Interviewer: The target is amicyanin, from Pseudomonadota: MNITLIRQCARQLAIALAIKGLVGAMPSACAEEPAQQVAAVSAPVVSIDNFAFNKDTLTVPAGTKVTWTNHDDMLHTIVDETKSFKSDPLDSGDSFSHVFDKPGTYKYFCSLHPHMTGTIIVQ

The starting binder is a nanobody: EVQLVESGGGVVQPGRSLRLSCAASGFTFSSAWMHWVRQAPGKGLEWIGNIIKKGYAFYNPSLKSLVTISRDDSTNTLYLQMNSLRAEDTAIYYCARAGYSGNWGYGGFDSWGKGTLVTVSS

Modelled complex:
């Protein structure tokens, strides 16, 4: 039996389902986001598109969750140079998240394609 | 001219091991990020893994326990060791060189070998 069902729910144009509470178990990518609460840490998303990270340097406060989303039709990874985080290969539409608790500079790269790099500065 | 030539394919029985080689020429092999990709009959391409430099390899999680990628920069040779082969490992196995900005190539690879067929059959 295919296990891909649990991974692919996000992109389906499940217009028939977008309004139901059934989405409660689904990723909020289909979501009607509630109004942003004040003080909710903006959850920055780094898009991977055309073999590049759309924010080559991103500065966040400690405690911030950063999410990478792959918009290319090929695999990419997120690998920290100091090994504090490493994603599995991300297929098209897949996401990887990491919470940055410790201040510092985190240089990362795609382990599949040279020169695909980015930096997270945690303050 | 970039050339990648795979070898070592053939018919093997399930449960056996096989080592594939990829001979590279026409570029600075030691600077290249090298990949193995396979295509089973009637299926799309499946990324097996890569190696950035000696001892620094990354793998498709679904294949991680079955494969090991290595390189010998003194002979410009990339290797794929496969263990405990199963019928579903029947495929054409390609070596490929990672692309870069300005020439990413098909699937993110700017150079491909012609492939070597591995058939796992009892």
């Amino acid at each position: 039996m295919n296990i891909t069902l649990i991974r692919q729910c996000a992109r389906q144009l499940a217009i028939a389902l977008a309004i139901k509470g059934l989405v409660g178990a689904m990723p909020s990518a289909c979501a009607e986001e509630p109004a942003q609460q004040v003080a909710a840490v903006s959850a920055p998303v780094v898009s991977i598109d055309n073999f590049a990270f759309n924010k080559d340097t991103l500065t966040v406060p400690a405690g911030t969750k950063v999410t990478w989303t792959n918009h290319d039709d090929m695999l990419h990874t997120i690998v920290d140079e100091t090994k504090s985080f490493k994603s599995d290969p991300l297929d098209s539409g897949d996401s990887f998240s990491h919470v940055f608790d410790k201040p510092g500079t985190y240089k990362y790269f795609c382990s599949l394609h040279p020169h695909m790099t980015g930096t997270i500065i945690v303050q | 001219e970039v050339q990648l030539v795979e070898s070592g394919g053939g018919v093997v029985q399930p449960g056996r091991s096989l080592r594939l080689s990829c001979a590279a020429s026409g570029f600075t092999f030691s600077s290249a990020w090298m990949h193995w990709v396979r295509q089973a009959p009637g299926k799309g391409l499946e990324w097996i893994g890569n190696i950035i430099k000696k001892g620094y390899a990354f793998y498709n999680p679904s294949l991680k326990s079955l494969v090991t990628i290595s390189r010998d920069d003194s002979t410009n040779t990339l290797y794929l060791q496969m263990n405990s082969l199963r019928a579903e490992d029947t495929a054409i196995y390609y070596c490929a060189r990672a692309g870069y900005s300005g020439n990413w190539g098909y699937g993110g690879f700017d150079s491909w070998g012609k492939g070597t067929l591995v058939t796992v059959s009892s």

Designer: All structures and outcomes here are computed predictions, not measurements.

Interviewer: Numbering sequentially along each chain, should I expect Y56W+Y100P in the binder to boost binding?

Designer: Yes, a boost is predicted, and this design becomes the baseline. In CDR2, Tyr56 lay against target Phe109, whereas Trp56 meets target Val79 and Lys83. In CDR3, Tyr100 only grazed target His115, while Pro100 hydrogen-bonds to it through the backbone. The binder shifts, its Phe58 gaining target Thr77 and Pro89 as its His35 loses target Leu112. A broader ring or a stiffer loop could be responsible.

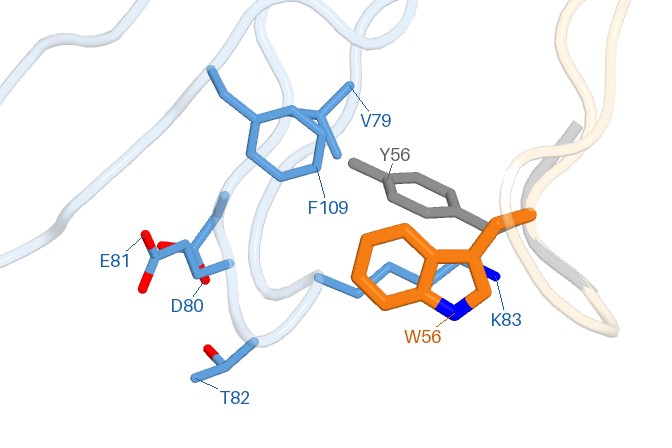
Y56W near target Val79, Lys83 and Phe109, with the old binder laid onto the new pose, the old side chain gray, the new one orange and target residues blue. Throughout, dashed lines are the polar contacts of just the one model drawn; the description keeps to bonds found in a majority of the models.

Interviewer: How would F58Y+G105H change the binder's engagement with the target?

Designer: It weakens predicted engagement greatly, leaving no reliable pose. Binder Phe58 sat among target Thr77, Val79, Lys86, Pro89 and Ser111, while binder Gly105 skimmed target Met74. An added hydroxyl may be hard to bury, or histidine may crowd CDR3.

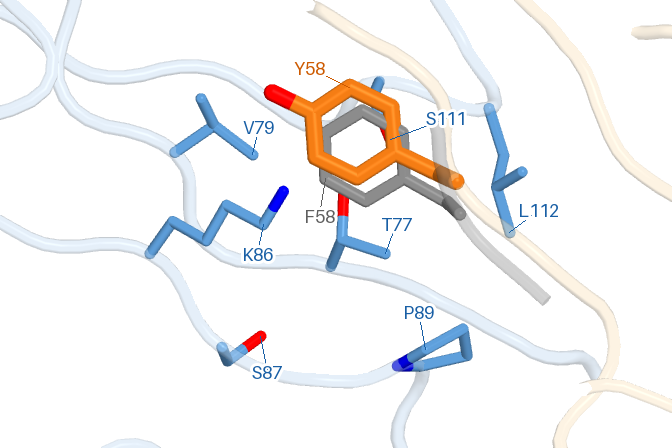
F58Y with target Thr77, Val79, Lys86, Pro89 and Ser111.

Interviewer: Does F58Q+N103L strengthen or weaken the complex?

Designer: It weakens the modelled complex severely, and no credible arrangement emerges. Binder Asn103 had no stable contact to lose, so I suspect the exchange of Phe58's ring for a flexible, polar amide, though the replacements aren't separated.

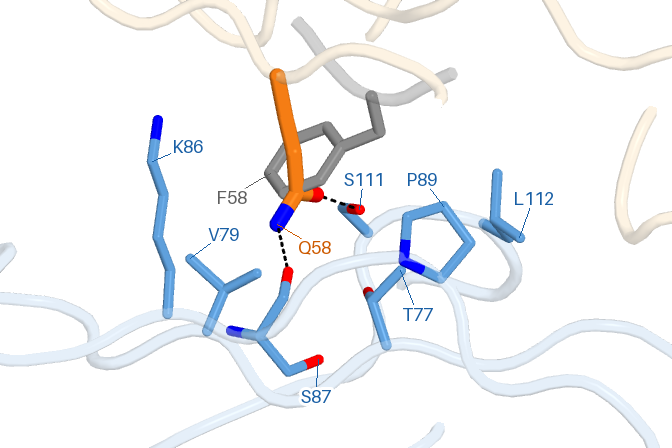
F58Q with target Thr77, Val79, Lys86, Pro89 and Ser111.

Interviewer: How would binding shift if the binder took on G55A+A57L?

Designer: It would likely weaken. Binder Gly55 and Ala57 brushed target Lys83 and Lys86 respectively, and neither replacement holds a contact. The pose moves: binder Trp56 reaches target Glu81, but binder Phe58 leaves target Thr77 and Pro89, and binder Ile52 leaves target Ser111. Extra bulk may displace CDR2.

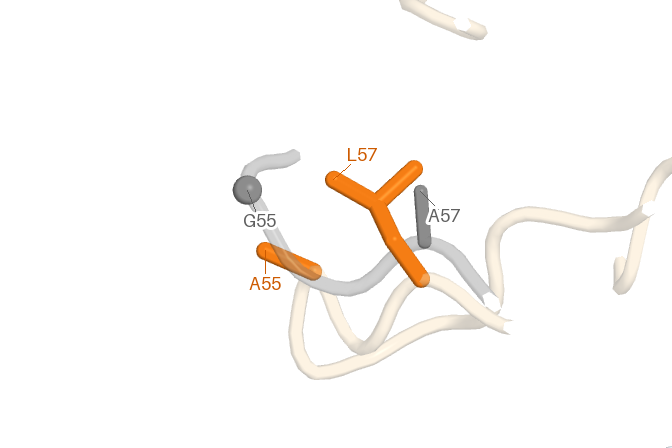
G55A+A57L, with the old binder laid onto the new pose.

Interviewer: Is the W56Y+G102S design expected to keep, gain or lose binding?

Designer: It is likely to lose some. Binder Tyr56 keeps tryptophan's partners, target Val79 and Lys83, and adds Lys86. Binder Gly102 skimmed target His113 and Pro114, while Ser102 rests on target His115 and makes a backbone hydrogen bond to it. These contacts don't explain the decline.

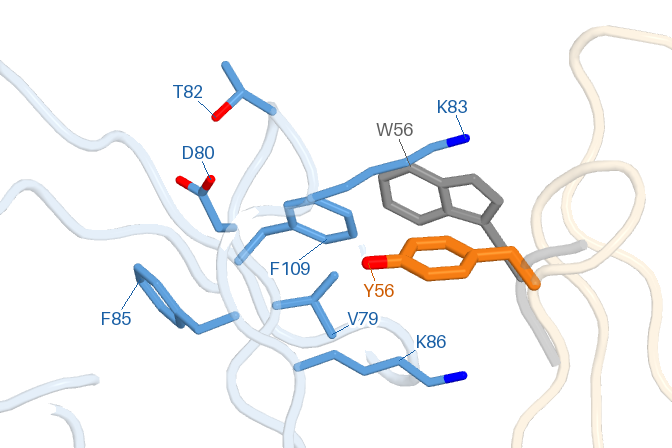
W56Y with target Val79, Lys83, Lys86 and Phe109.

Interviewer: Is binding gained or reduced with S101G+W104F?

Designer: Gained, by prediction, so both replacements join the baseline. Binder Trp104 had no lasting contact in the previous baseline. Phe104 nestles against target Met74, Leu75, Leu112 and His113, and its backbone hydrogen-bonds to His113 and the Leu112 backbone. Binder Tyr106 gives up target Met74, and binder position 101 still only grazes target His115. The smaller ring may fit this largely nonpolar patch in this version of the loop, or glycine may let the loop bend toward it.

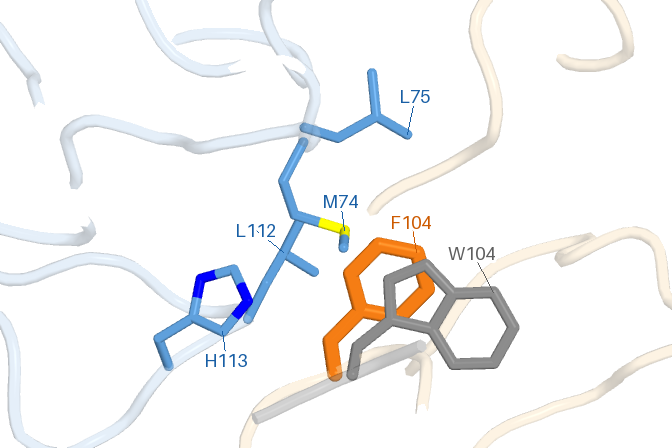
W104F with target Met74, Leu75, Leu112 and His113.

Interviewer: Should I expect W33N+I52D to boost binding?

Designer: No, expect a steep decline, with no dependable pose. Binder Trp33, in CDR1, covered target Phe109, Ser111, Leu112 and Pro114, and binder Ile52 shared the first two. Small polar side chains probably cover this surface poorly, and burying aspartate's charge is costly.

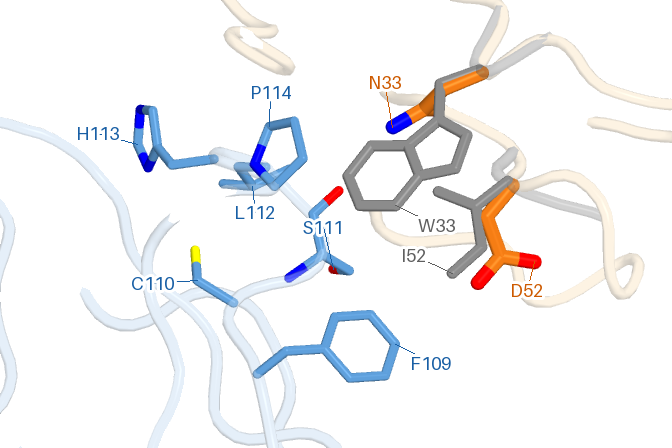
W33N+I52D laid onto the earlier pose, with target Phe109, Ser111, Leu112 and Pro114.

Interviewer: How would W33I+N103R change engagement?

Designer: It weakens predicted engagement sharply, and the binder cannot be placed with confidence. Isoleucine is hydrophobic but lacks Trp33's broad face, so shape may matter too. However, binder Asn103 lies against target His113 in this baseline, and a long, charged arginine could disturb that.

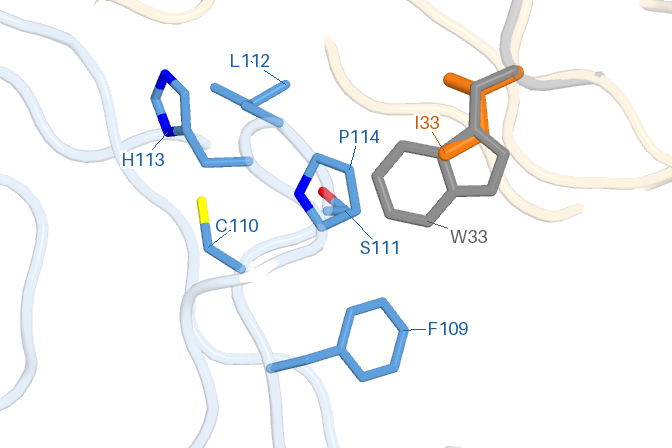
W33I laid onto the earlier pose, with target Phe109, Ser111, Leu112 and Pro114.

Interviewer: Does W33F+W56Y strengthen or weaken the complex?

Designer: It weakens the computed complex greatly, leaving the pose unresolved. Both binder tryptophans touched target Phe109, with Trp33 extending to target Pro114 and Trp56 to target Val79 and Lys83. The replacements remain aromatic, but together the smaller rings may not span that surface.

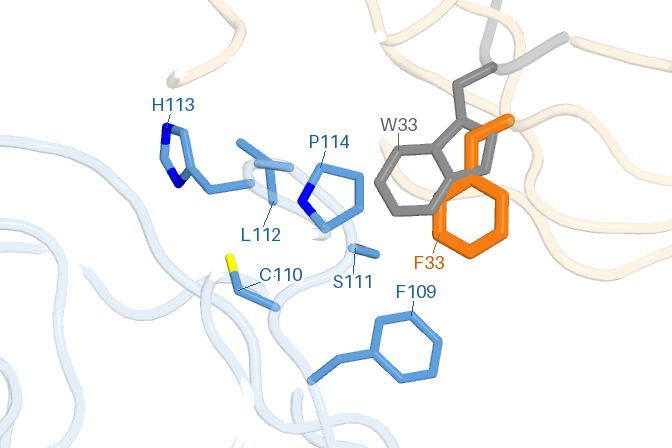
W33F with target Phe109, Ser111, Leu112 and Pro114.

Interviewer: How would binding shift with A57W+Y59F?

Designer: It would likely weaken a great deal, and no convincing pose appears. Binder Ala57 and Tyr59 only brushed target Lys86 and Pro89 respectively, so lost contacts explain little. They flank binder Phe58, and added bulk or a missing hydroxyl might unsettle it.

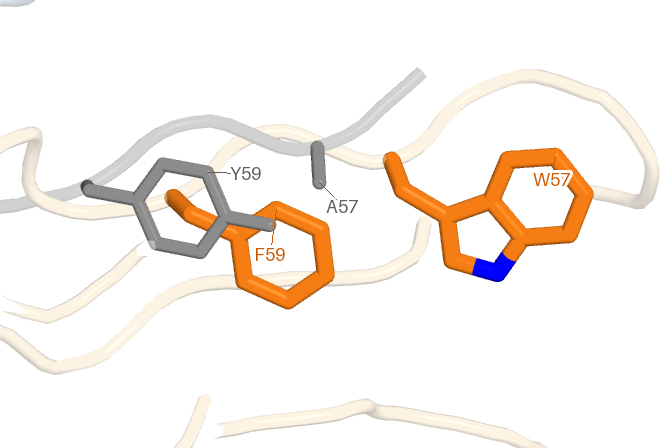
The binder replacements A57W+Y59F.

Interviewer: Is W56Y+N103S expected to keep, gain or lose binding?

Designer: It is likely to lose heavily. Binder Tyr56 retains target Val79 and Lys83 but lacks tryptophan's contact with Phe109. Binder Ser103 only skims target Leu112 and His113, where asparagine rested on the latter. Binder Phe104 loses target Leu75 and Leu112. Target Lys83 also loses a hydrogen bond from the binder's Gly55 backbone and ends up near binder Lys53, which may repel it.

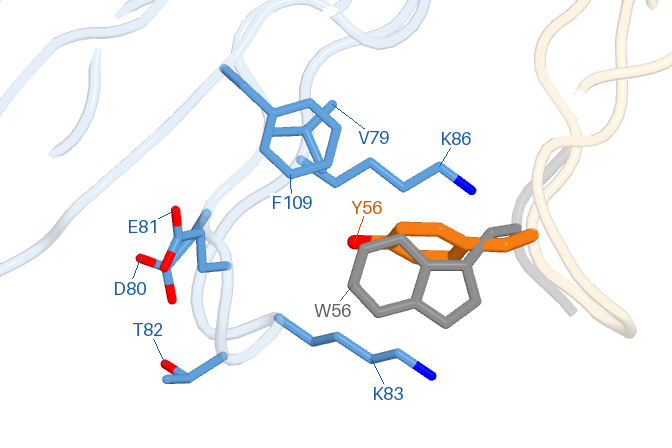
W56Y with target Val79, Lys83, Lys86 and Phe109.

Interviewer: Is binding gained or reduced with N50S+F58W?

Designer: Much reduced in the prediction, with no trustworthy pose. Binder Asn50 hydrogen-bonded to the backbone of target Ser111, which serine may be too short to reach. Binder Phe58 fitted against target Val79, Lys86 and Ser111, where tryptophan may be too large.

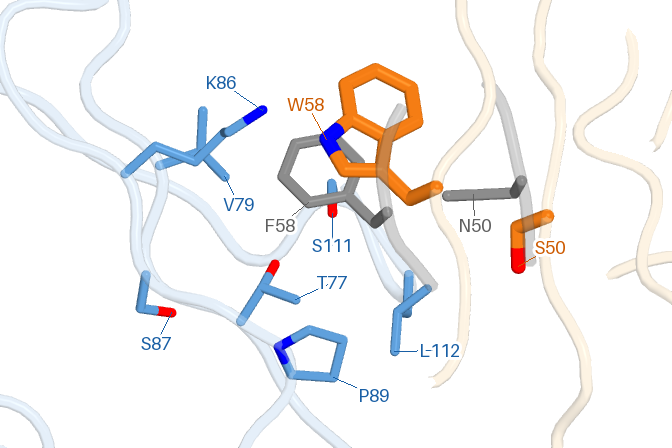
N50S+F58W with target Val79, Lys86 and Ser111.

Interviewer: Should I expect G55Q+W56F to boost binding?

Designer: No, expect a large decline and no settled pose. Binder Gly55 made a backbone hydrogen bond to target Lys83, perhaps using a conformation that glycine adopts most easily. Phenylalanine also offers less surface than binder Trp56 did to target Val79, Lys83 and Phe109. Either could matter.

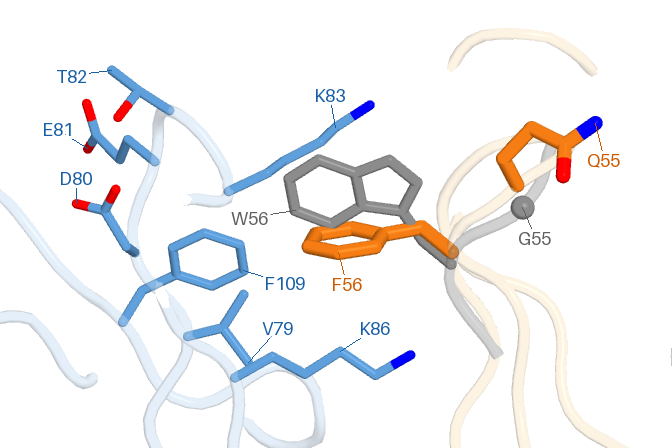
G55Q+W56F with target Val79, Lys83 and Phe109.

Interviewer: How would N103S+F104W change engagement?

Designer: It strengthens predicted engagement greatly, making this the baseline. Binder Ser103 trades asparagine's packing against target His113 for a hydrogen bond to the target's Leu112 backbone. Of phenylalanine's contacts, binder Trp104 keeps only target Met74 and the backbone hydrogen bond to target His113, while binder Tyr106 gains target Phe51 and His115. Ser103 fared badly alongside W56Y, and Trp104 was replaced in an earlier improvement, so their value probably depends on the surrounding residues.

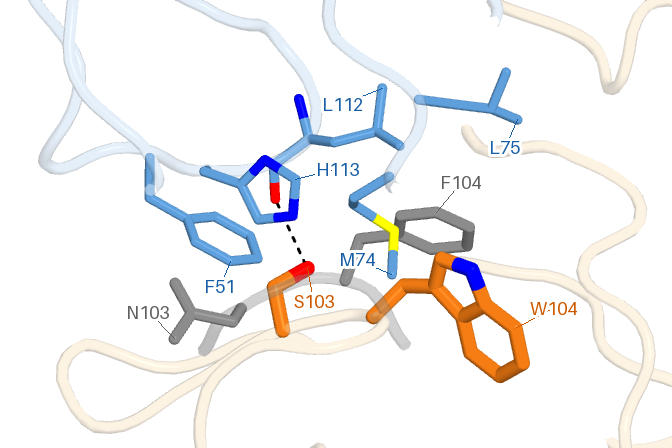
N103S+F104W with target Phe51, Met74, Leu112 and His113.

Interviewer: Does W33F+G105R strengthen or weaken the complex?

Designer: It weakens the modelled complex severely. Binder Phe33 keeps target Phe109, Ser111 and Pro114 but loses Leu112. Binder Arg105 merely grazes target Met74, as glycine did along with target Phe51. Despite some new contacts elsewhere, binder Ser103 and Trp104 lose their hydrogen bonds to the target, suggesting that one or both replacements disturb CDR3.

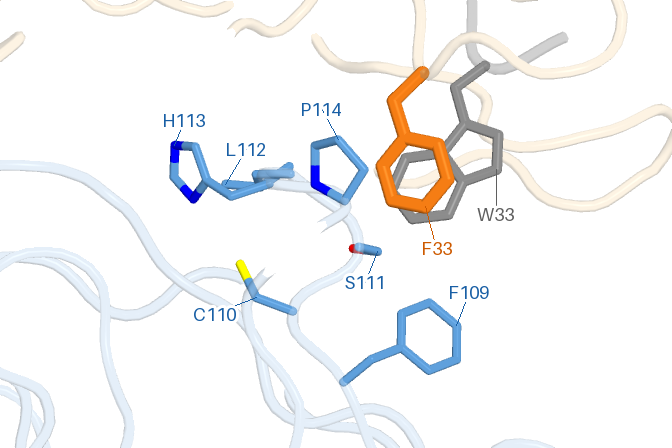
W33F with target Phe109, Ser111, Leu112 and Pro114.

Interviewer: How would binding shift with F58Y+W104L?

Designer: It would likely weaken sharply, with no reliable placement. Tyrosine again brings a hydroxyl to where binder Phe58 met target Val79, Pro89 and their neighbours, and leucine removes the binder ring that lay on target Met74. Both designs containing Tyr58 fare badly, though neither isolates it.

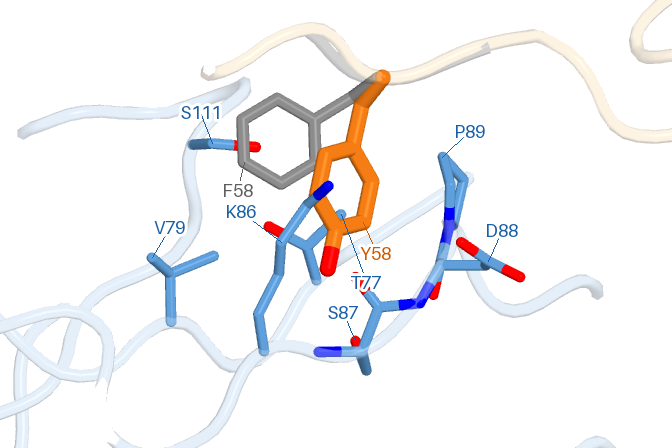
F58Y laid onto the earlier pose, with target Thr77, Val79, Lys86, Pro89 and Ser111.

Interviewer: Which design is best overall?

Designer: The one carrying Y56W+Y100P+S101G+N103S, with position 104 back at tryptophan, is predicted to bind far better than the start, with a confident interface: EVQLVESGGGVVQPGRSLRLSCAASGFTFSSAWMHWVRQAPGKGLEWIGNIIKKGWAFYNPSLKSLVTISRDDSTNTLYLQMNSLRAEDTAIYYCARAGPGGSWGYGGFDSWGKGTLVTVSS

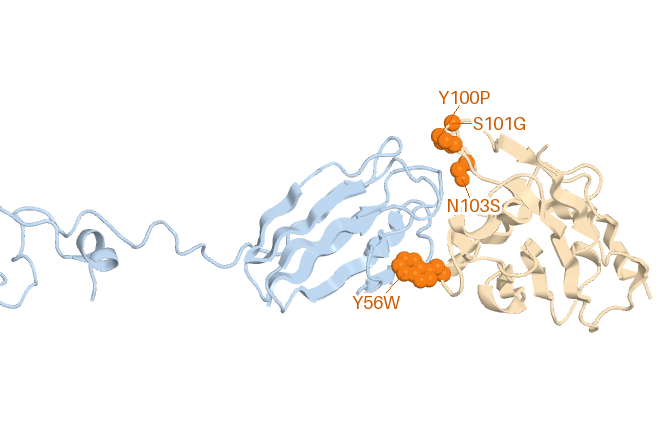
The whole final complex, with the target pale blue, the binder pale orange and side chains that differ from the start as orange spheres.

Interviewer: What does this target want from a binder?

Designer: The predictions favor broad aromatic and hydrophobic cover. That means binder Trp33 and Ile52 over target Phe109 and Ser111, binder Trp56 on target Val79 and Lys83, binder Phe58 between target Val79 and Pro89, and the binder's framework Trp47 on target Leu75, Pro89 and Leu112. In CDR3, Trp104 covers target Met74, and Tyr106 meets target Phe51 and His115.

They also favor small hydrogen-bonding residues among those rings: binder Asn50 and Ser103 reach the target backbone at Ser111 and Leu112, and the binder's Gly55 backbone meets target Lys83. Binder Lys64 adds a salt bridge to target Asp88.

They disfavor designs that shrink binder Trp33 or Trp56, replace Phe58, put a charge at 52, or add bulk at 55, 57 or 105. Because the replacements come in pairs, each of these preferences remains an inference.